Student: The target is small ribosomal subunit protein uS10: MSMAEKKPEVPQISAKNWVRITLTAANVKPLEVVSADLIKRAKDQNLRVKGPVRMPTKILRITTRKTPCGEGSKTWDRFQMRIHKRVIDLLSTDEAAQQLKHIYLEPGVNCDVKVAGDA

The starting nanobody, numbered sequentially rather than by an antibody scheme, is: QVQLQESGGGLVQPGGSLRLSCAASGFSNPYIVFGWVRQAPGEGREWVSAIVLLVNAAYYADSVKGRFTIARDNVKNTLYLLMDSLKSDDTAVYYCARADIDDDTMLAEDSYWGQGTQVTVSS

Where do they meet?

Tutor: Mainly the binder's CDR2 and CDR3 cover target strands bearing hydrophobic Leu60, Ile62, Phe79, Met81 and Ile83, and neighboring loops. All structures and outcomes here are predictions, not measurements, and real binding may differ.

Student: Binder Val52, in CDR2, touches target Leu60 and Met81. Any binding penalty from p.Val52Asp?

Tutor: Yes, a large predicted one. No reliable pose emerges, but this greasy patch probably resists a buried charge.

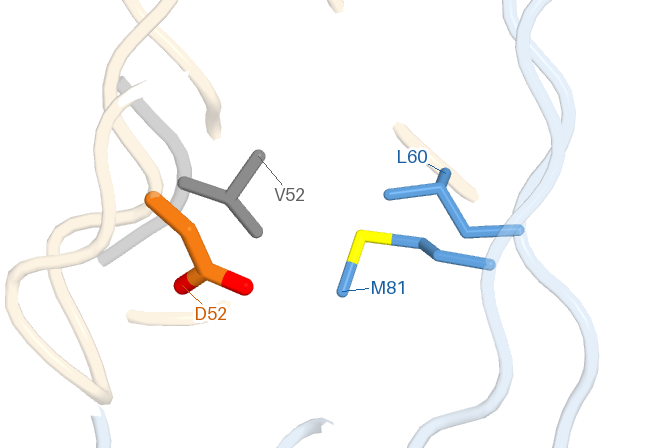
The p.Val52Asp edit, old side chain gray and new orange, with target Leu60 and Met81 in blue. Only one of the repeated predictions is pictured each time, with dashes for its possible hydrogen bonds; some don't hold up in repeat predictions, and the text doesn't count them.

Student: CDR2's Asn56 hydrogen-bonds to the backbone of target Glu106 and Gly108. Briefly: p.Asn56Glu and binding?

Tutor: Predicted to impair it. The placement is uncertain; an acid near target Glu106 may be repelled.

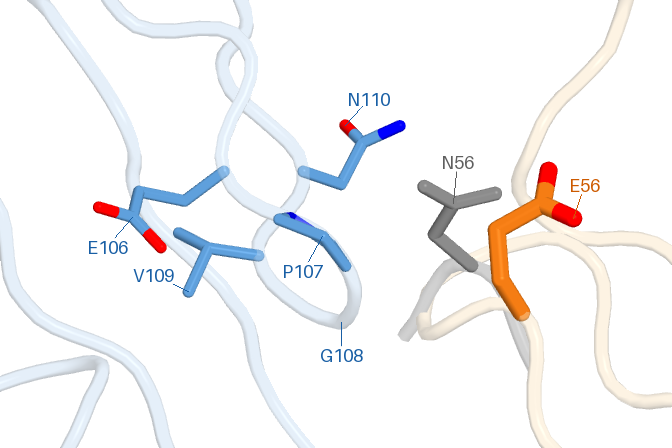
The p.Asn56Glu edit beside target Glu106 through Asn110.

Student: CDR2's Val55 nestles against target Ala25, Ala26, Met81 and Ile83. What does p.Val55Ile do to binding?

Tutor: Decline, predicted to be steep. There is no dependable pose, though the space may be too snug for another carbon.

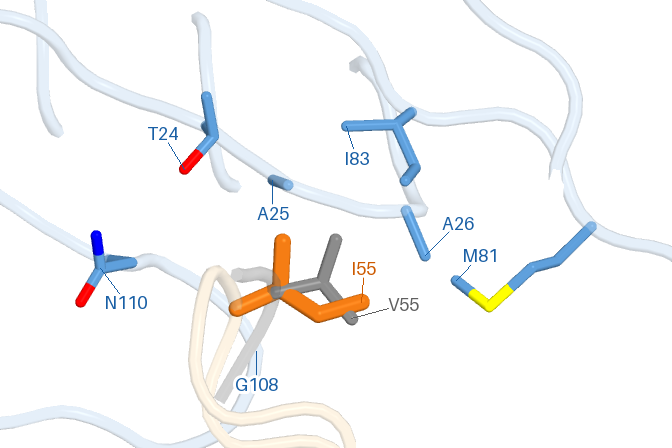
The p.Val55Ile edit with target Ala25, Ala26, Met81 and Ile83.

Student: Binder Asn56 holds that target loop, and CDR3's Asp103 forms a salt bridge with target Lys58. Would p.Asn56Met plus p.Asp103Glu bind differently from the reference, our best design so far?

Tutor: Yes, much more strongly in the prediction, so this becomes the reference. Binder Met56 rests on target Gly108 and Asn110, while binder Glu103 only grazes target Lys58. The pose shifts, bringing binder Val33 onto target Ile62. Better seating may explain the gain, but neither edit is isolated.

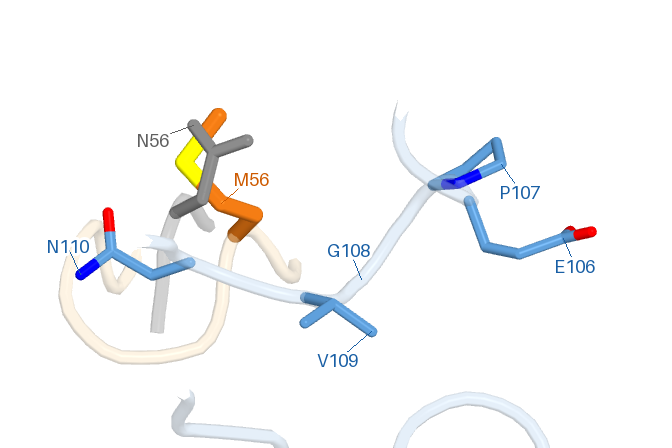
The p.Asn56Met edit with target Gly108 and Asn110.

Student: CDR3's Ala108 pairs backbones with target Arg61 and Thr63 and touches Ile62 between them. Any penalty from p.Ala108Thr?

Tutor: Yes, a heavy one is expected. The pose moves and threonine finds no stable contact. Its branched side chain probably disrupts the close backbone pairing.

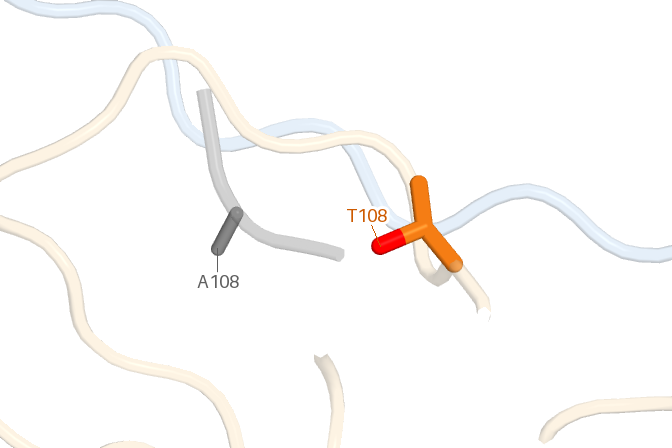
The p.Ala108Thr edit, with the old binder laid onto the new pose.

Student: CDR2's Leu54 touches target Thr24 and Ile83, and binder Val55 meets target Ala25, Ala26 and Ile83. Briefly: p.Leu54Ile with p.Val55Leu?

Tutor: They greatly impair modelled binding. Isoleucine keeps the backbone hydrogen bond to target Thr24 but loses its packing, although the new leucine adds target Met81. Shape seems to matter beyond hydrophobicity.

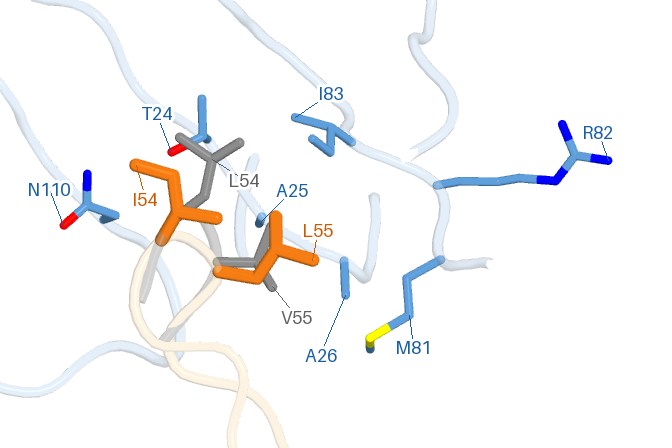
The p.Leu54Ile and p.Val55Leu edits with target Thr24, Met81 and Ile83.

Student: CDR3's Met106 lies across target Lys58, Leu60 and Ile83 and pairs backbones with target Arg61. A verdict on p.Met106Thr?

Tutor: Decline, as computed. The pose shifts and threonine merely brushes target Arg61, probably being too short to span the patch.

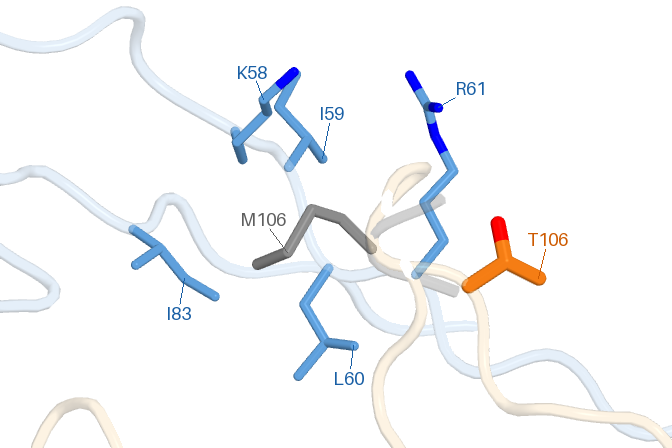
The p.Met106Thr edit with target Lys58, Leu60, Arg61 and Ile83.

Student: CDR1's Val33 touches target Ile62. In CDR2, Val55 fills its niche, Ala58 grazes target Met81 and Tyr59 meets target Phe79. Would p.Val33Met, p.Val55Leu, p.Ala58Phe and p.Tyr59Phe together change binding?

Tutor: Yes, it is predicted to be far weaker, with no trustworthy pose. Crowding is plausible, but no single edit can be blamed.

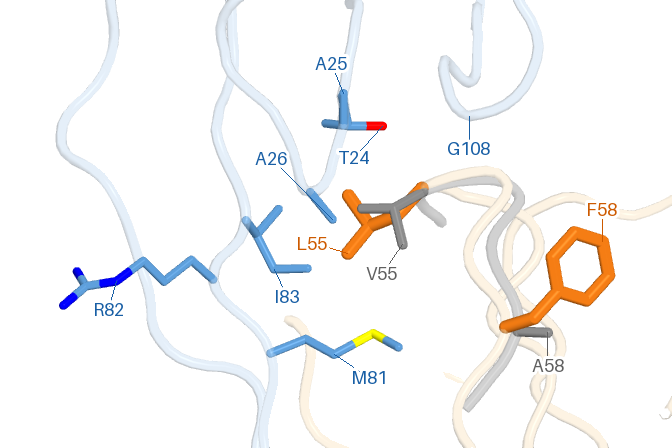
The p.Val55Leu and p.Ala58Phe edits with target Ala25, Met81 and Ile83.

Student: Binder Val52 and Ala58 sit by target Met81, binder Tyr59 on target Phe79, and CDR3's Glu109 against target Arg65 and Trp76. Any penalty from p.Val52Tyr, p.Ala58Phe, p.Tyr59Trp and p.Glu109Trp?

Tutor: Essentially none predicted, and no bonus either. Binder Tyr52 adds target Leu60 and Ile83, binder Phe58 and Trp59 keep the same partners, and binder Trp109 loses the salt bridge to target Arg65. Gains and losses may cancel.

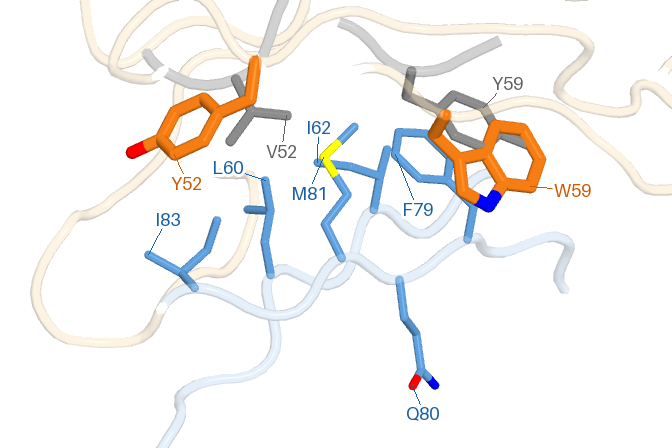
The p.Val52Tyr and p.Tyr59Trp edits with target Leu60, Phe79 and Met81.

Student: CDR1's Pro30 skims target Asn110. Briefly: p.Pro30Lys and binding?

Tutor: No appreciable predicted effect. Lysine forms a salt bridge with target Asp112, perhaps only repaying the cost of shedding water.

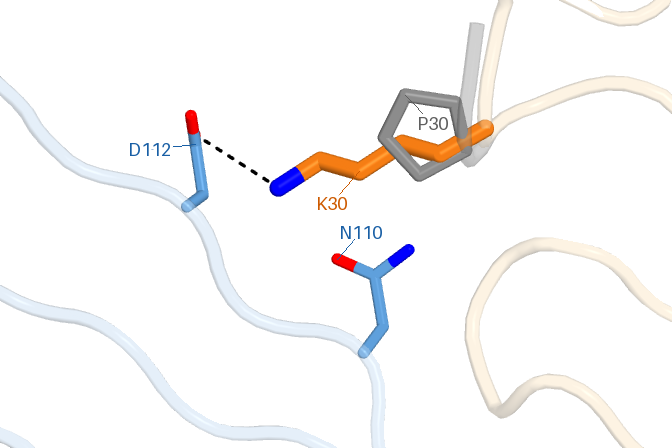
The p.Pro30Lys edit with target Asn110 and Asp112.

Student: Binder Val52 touches target Met81, and CDR3's Leu107 leans on target Arg61. A verdict on p.Val52Leu with p.Leu107Glu?

Tutor: Decline, by prediction. The new leucine adds target Phe79 and glutamate pairs with target Arg61, while framework Trp47 loses its hydrogen bond to target Thr63. These contacts don't readily explain the drop.

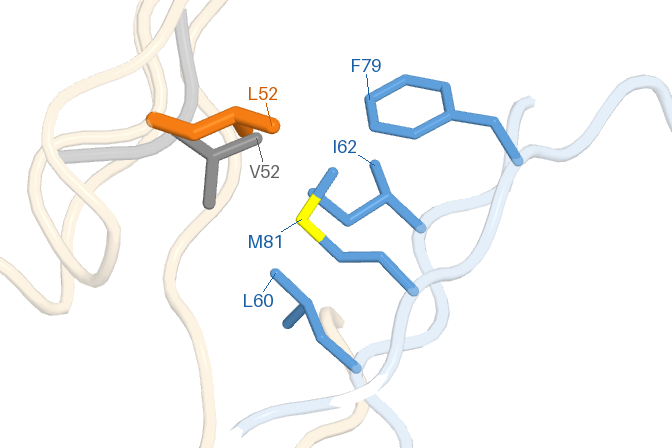
The p.Val52Leu edit with target Phe79 and Met81.

Student: CDR3's Asp110 hydrogen-bonds to target Thr63, Thr64 and Arg65. Would p.Asp110Thr bind differently from the reference?

Tutor: No, essentially the same is expected. Threonine still pairs backbones with target Thr63 and touches target Thr64, suggesting that aspartate's side-chain hydrogen bonds are dispensable.

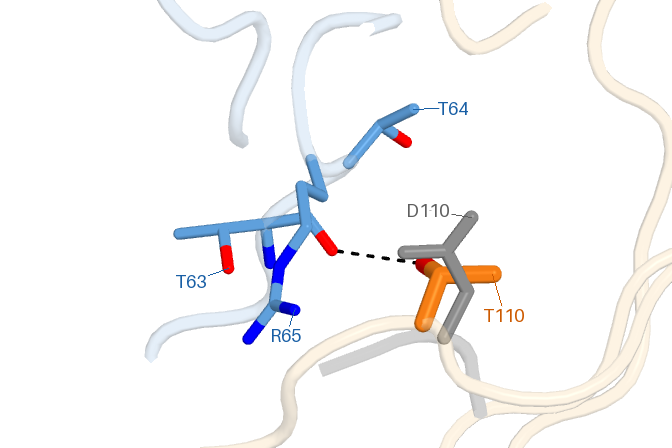
The p.Asp110Thr edit with target Thr63, Thr64 and Arg65.

Student: With that same aspartate and its hydrogen bonds, any penalty from p.Asp110Phe?

Tutor: None; it's a predicted bonus, and this step updates the reference. Phenylalanine keeps the pairing with target Thr63 and settles against target Ile62, plausibly burying more hydrophobic surface.

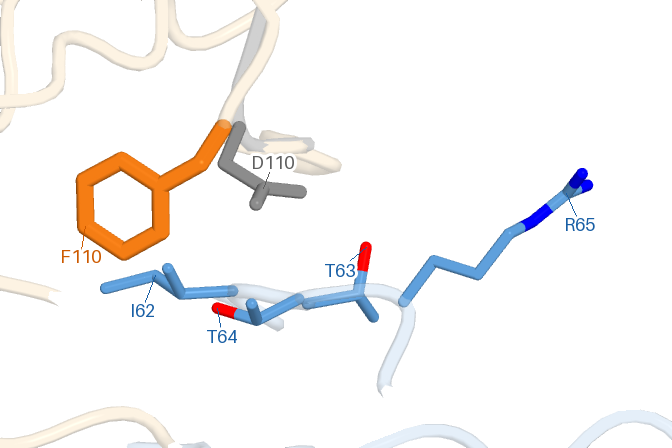
The p.Asp110Phe edit with target Ile62 through Arg65.

Student: Binder Pro30 and CDR2's Leu53 graze target Asn110, binder Val52 touches target Met81, and binder Met56 lines target Gly108 through Asn110. Briefly: p.Pro30Ser, p.Val52Ile, p.Leu53Gln and p.Met56Asn?

Tutor: They improve predicted binding, and all four enter the reference. Serine hydrogen-bonds to target Asn110 and Asp112, isoleucine covers target Ile62, Phe79 and Met81, and glutamine stays peripheral. The restored asparagine bonds to the backbone of target Glu106, Gly108 and Val109. Fuller packing and polar pairing may both help, though their shares are unknown.

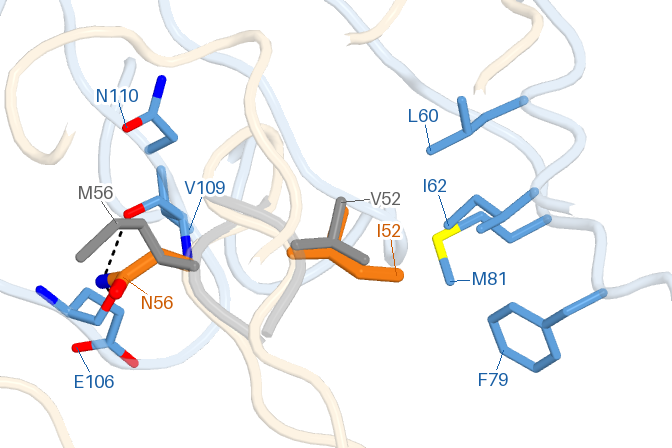
The p.Met56Asn and p.Val52Ile edits with target Ile62, Phe79, Met81, Glu106 and Val109.

Student: Binder Ser30 has those hydrogen bonds, and binder Leu54 touches target Thr24 and Ile83. A verdict on p.Ser30His with p.Leu54Gln?

Tutor: Decline, and a large one in the prediction. Histidine loses serine's bonds, and glutamine stops packing against target Thr24 despite keeping the backbone bond. Either loss could be responsible.

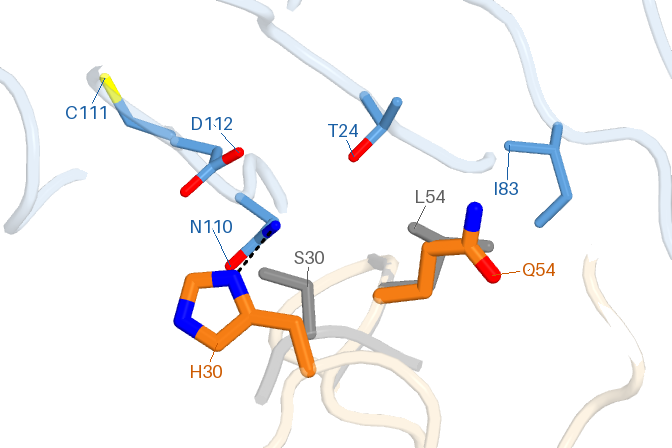
The p.Leu54Gln and p.Ser30His edits with target Thr24, Ile83, Asn110 and Asp112.

Student: Binder Gln53 skims target Asn110, binder Asn56 grips the target loop, and binder Leu107 and Glu109 meet target Arg61 and Arg65, respectively. Would p.Gln53Gly, p.Asn56Pro, p.Leu107Tyr and p.Glu109Gln change binding?

Tutor: Yes, it is computed to be weaker. Glycine and tyrosine keep similar contacts, but proline forfeits the loop hydrogen bonds, and the new glutamine trades a salt bridge for contact with target Trp76. Those polar losses are the likely cause.

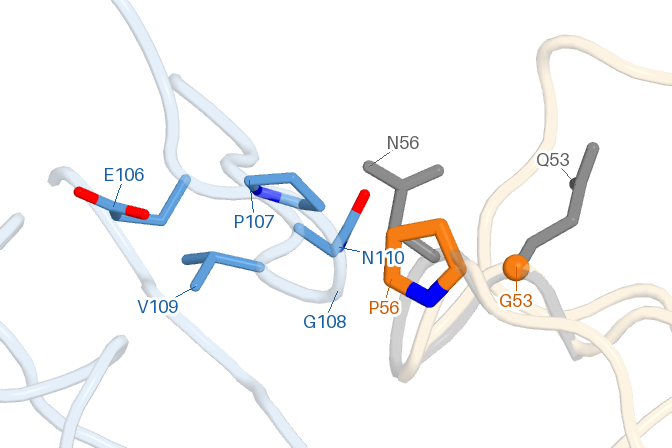
The p.Asn56Pro and p.Gln53Gly edits beside target Glu106 through Asn110.

Student: Which design ranks highest overall?

Tutor: The one carrying p.Pro30Ser, p.Val52Ile, p.Leu53Gln, p.Asp103Glu and p.Asp110Phe, which ranks far above the start and has a confidently predicted interface: QVQLQESGGGLVQPGGSLRLSCAASGFSNSYIVFGWVRQAPGEGREWVSAIIQLVNAAYYADSVKGRFTIARDNVKNTLYLLMDSLKSDDTAVYYCARADIDEDTMLAEFSYWGQGTQVTVSS

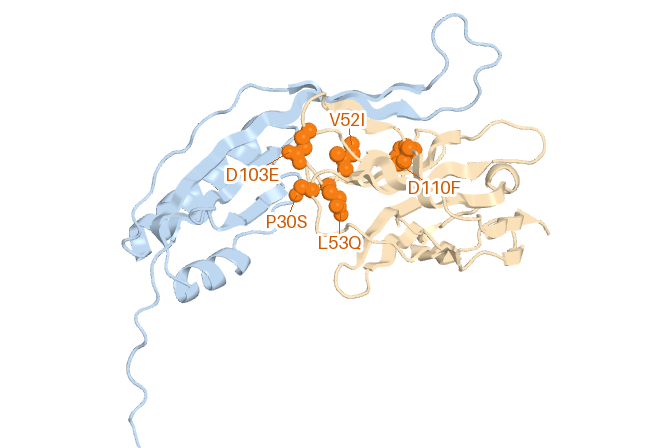
The final complex, target pale blue and binder pale orange, with side chains that differ from the start as orange spheres.

Student: So what does this target want from a binder?

Tutor: The predictions favor well-fitted hydrophobic side chains over its strands: binder Ile52, Leu54, Val55 and the long Met106, with an aromatic at 59. CDR3 pairs backbones with target Arg61 and Thr63, doing best with small binder Ala108 and aromatic Phe110. Around that core, they favor binder Ser30 and Asn56 for hydrogen bonds and binder Glu109 opposite target Arg65, though that evidence comes mostly from combined edits. They disfavor acids at binder positions 52 and 56, extra bulk at 55 and 108, and a short side chain at 106.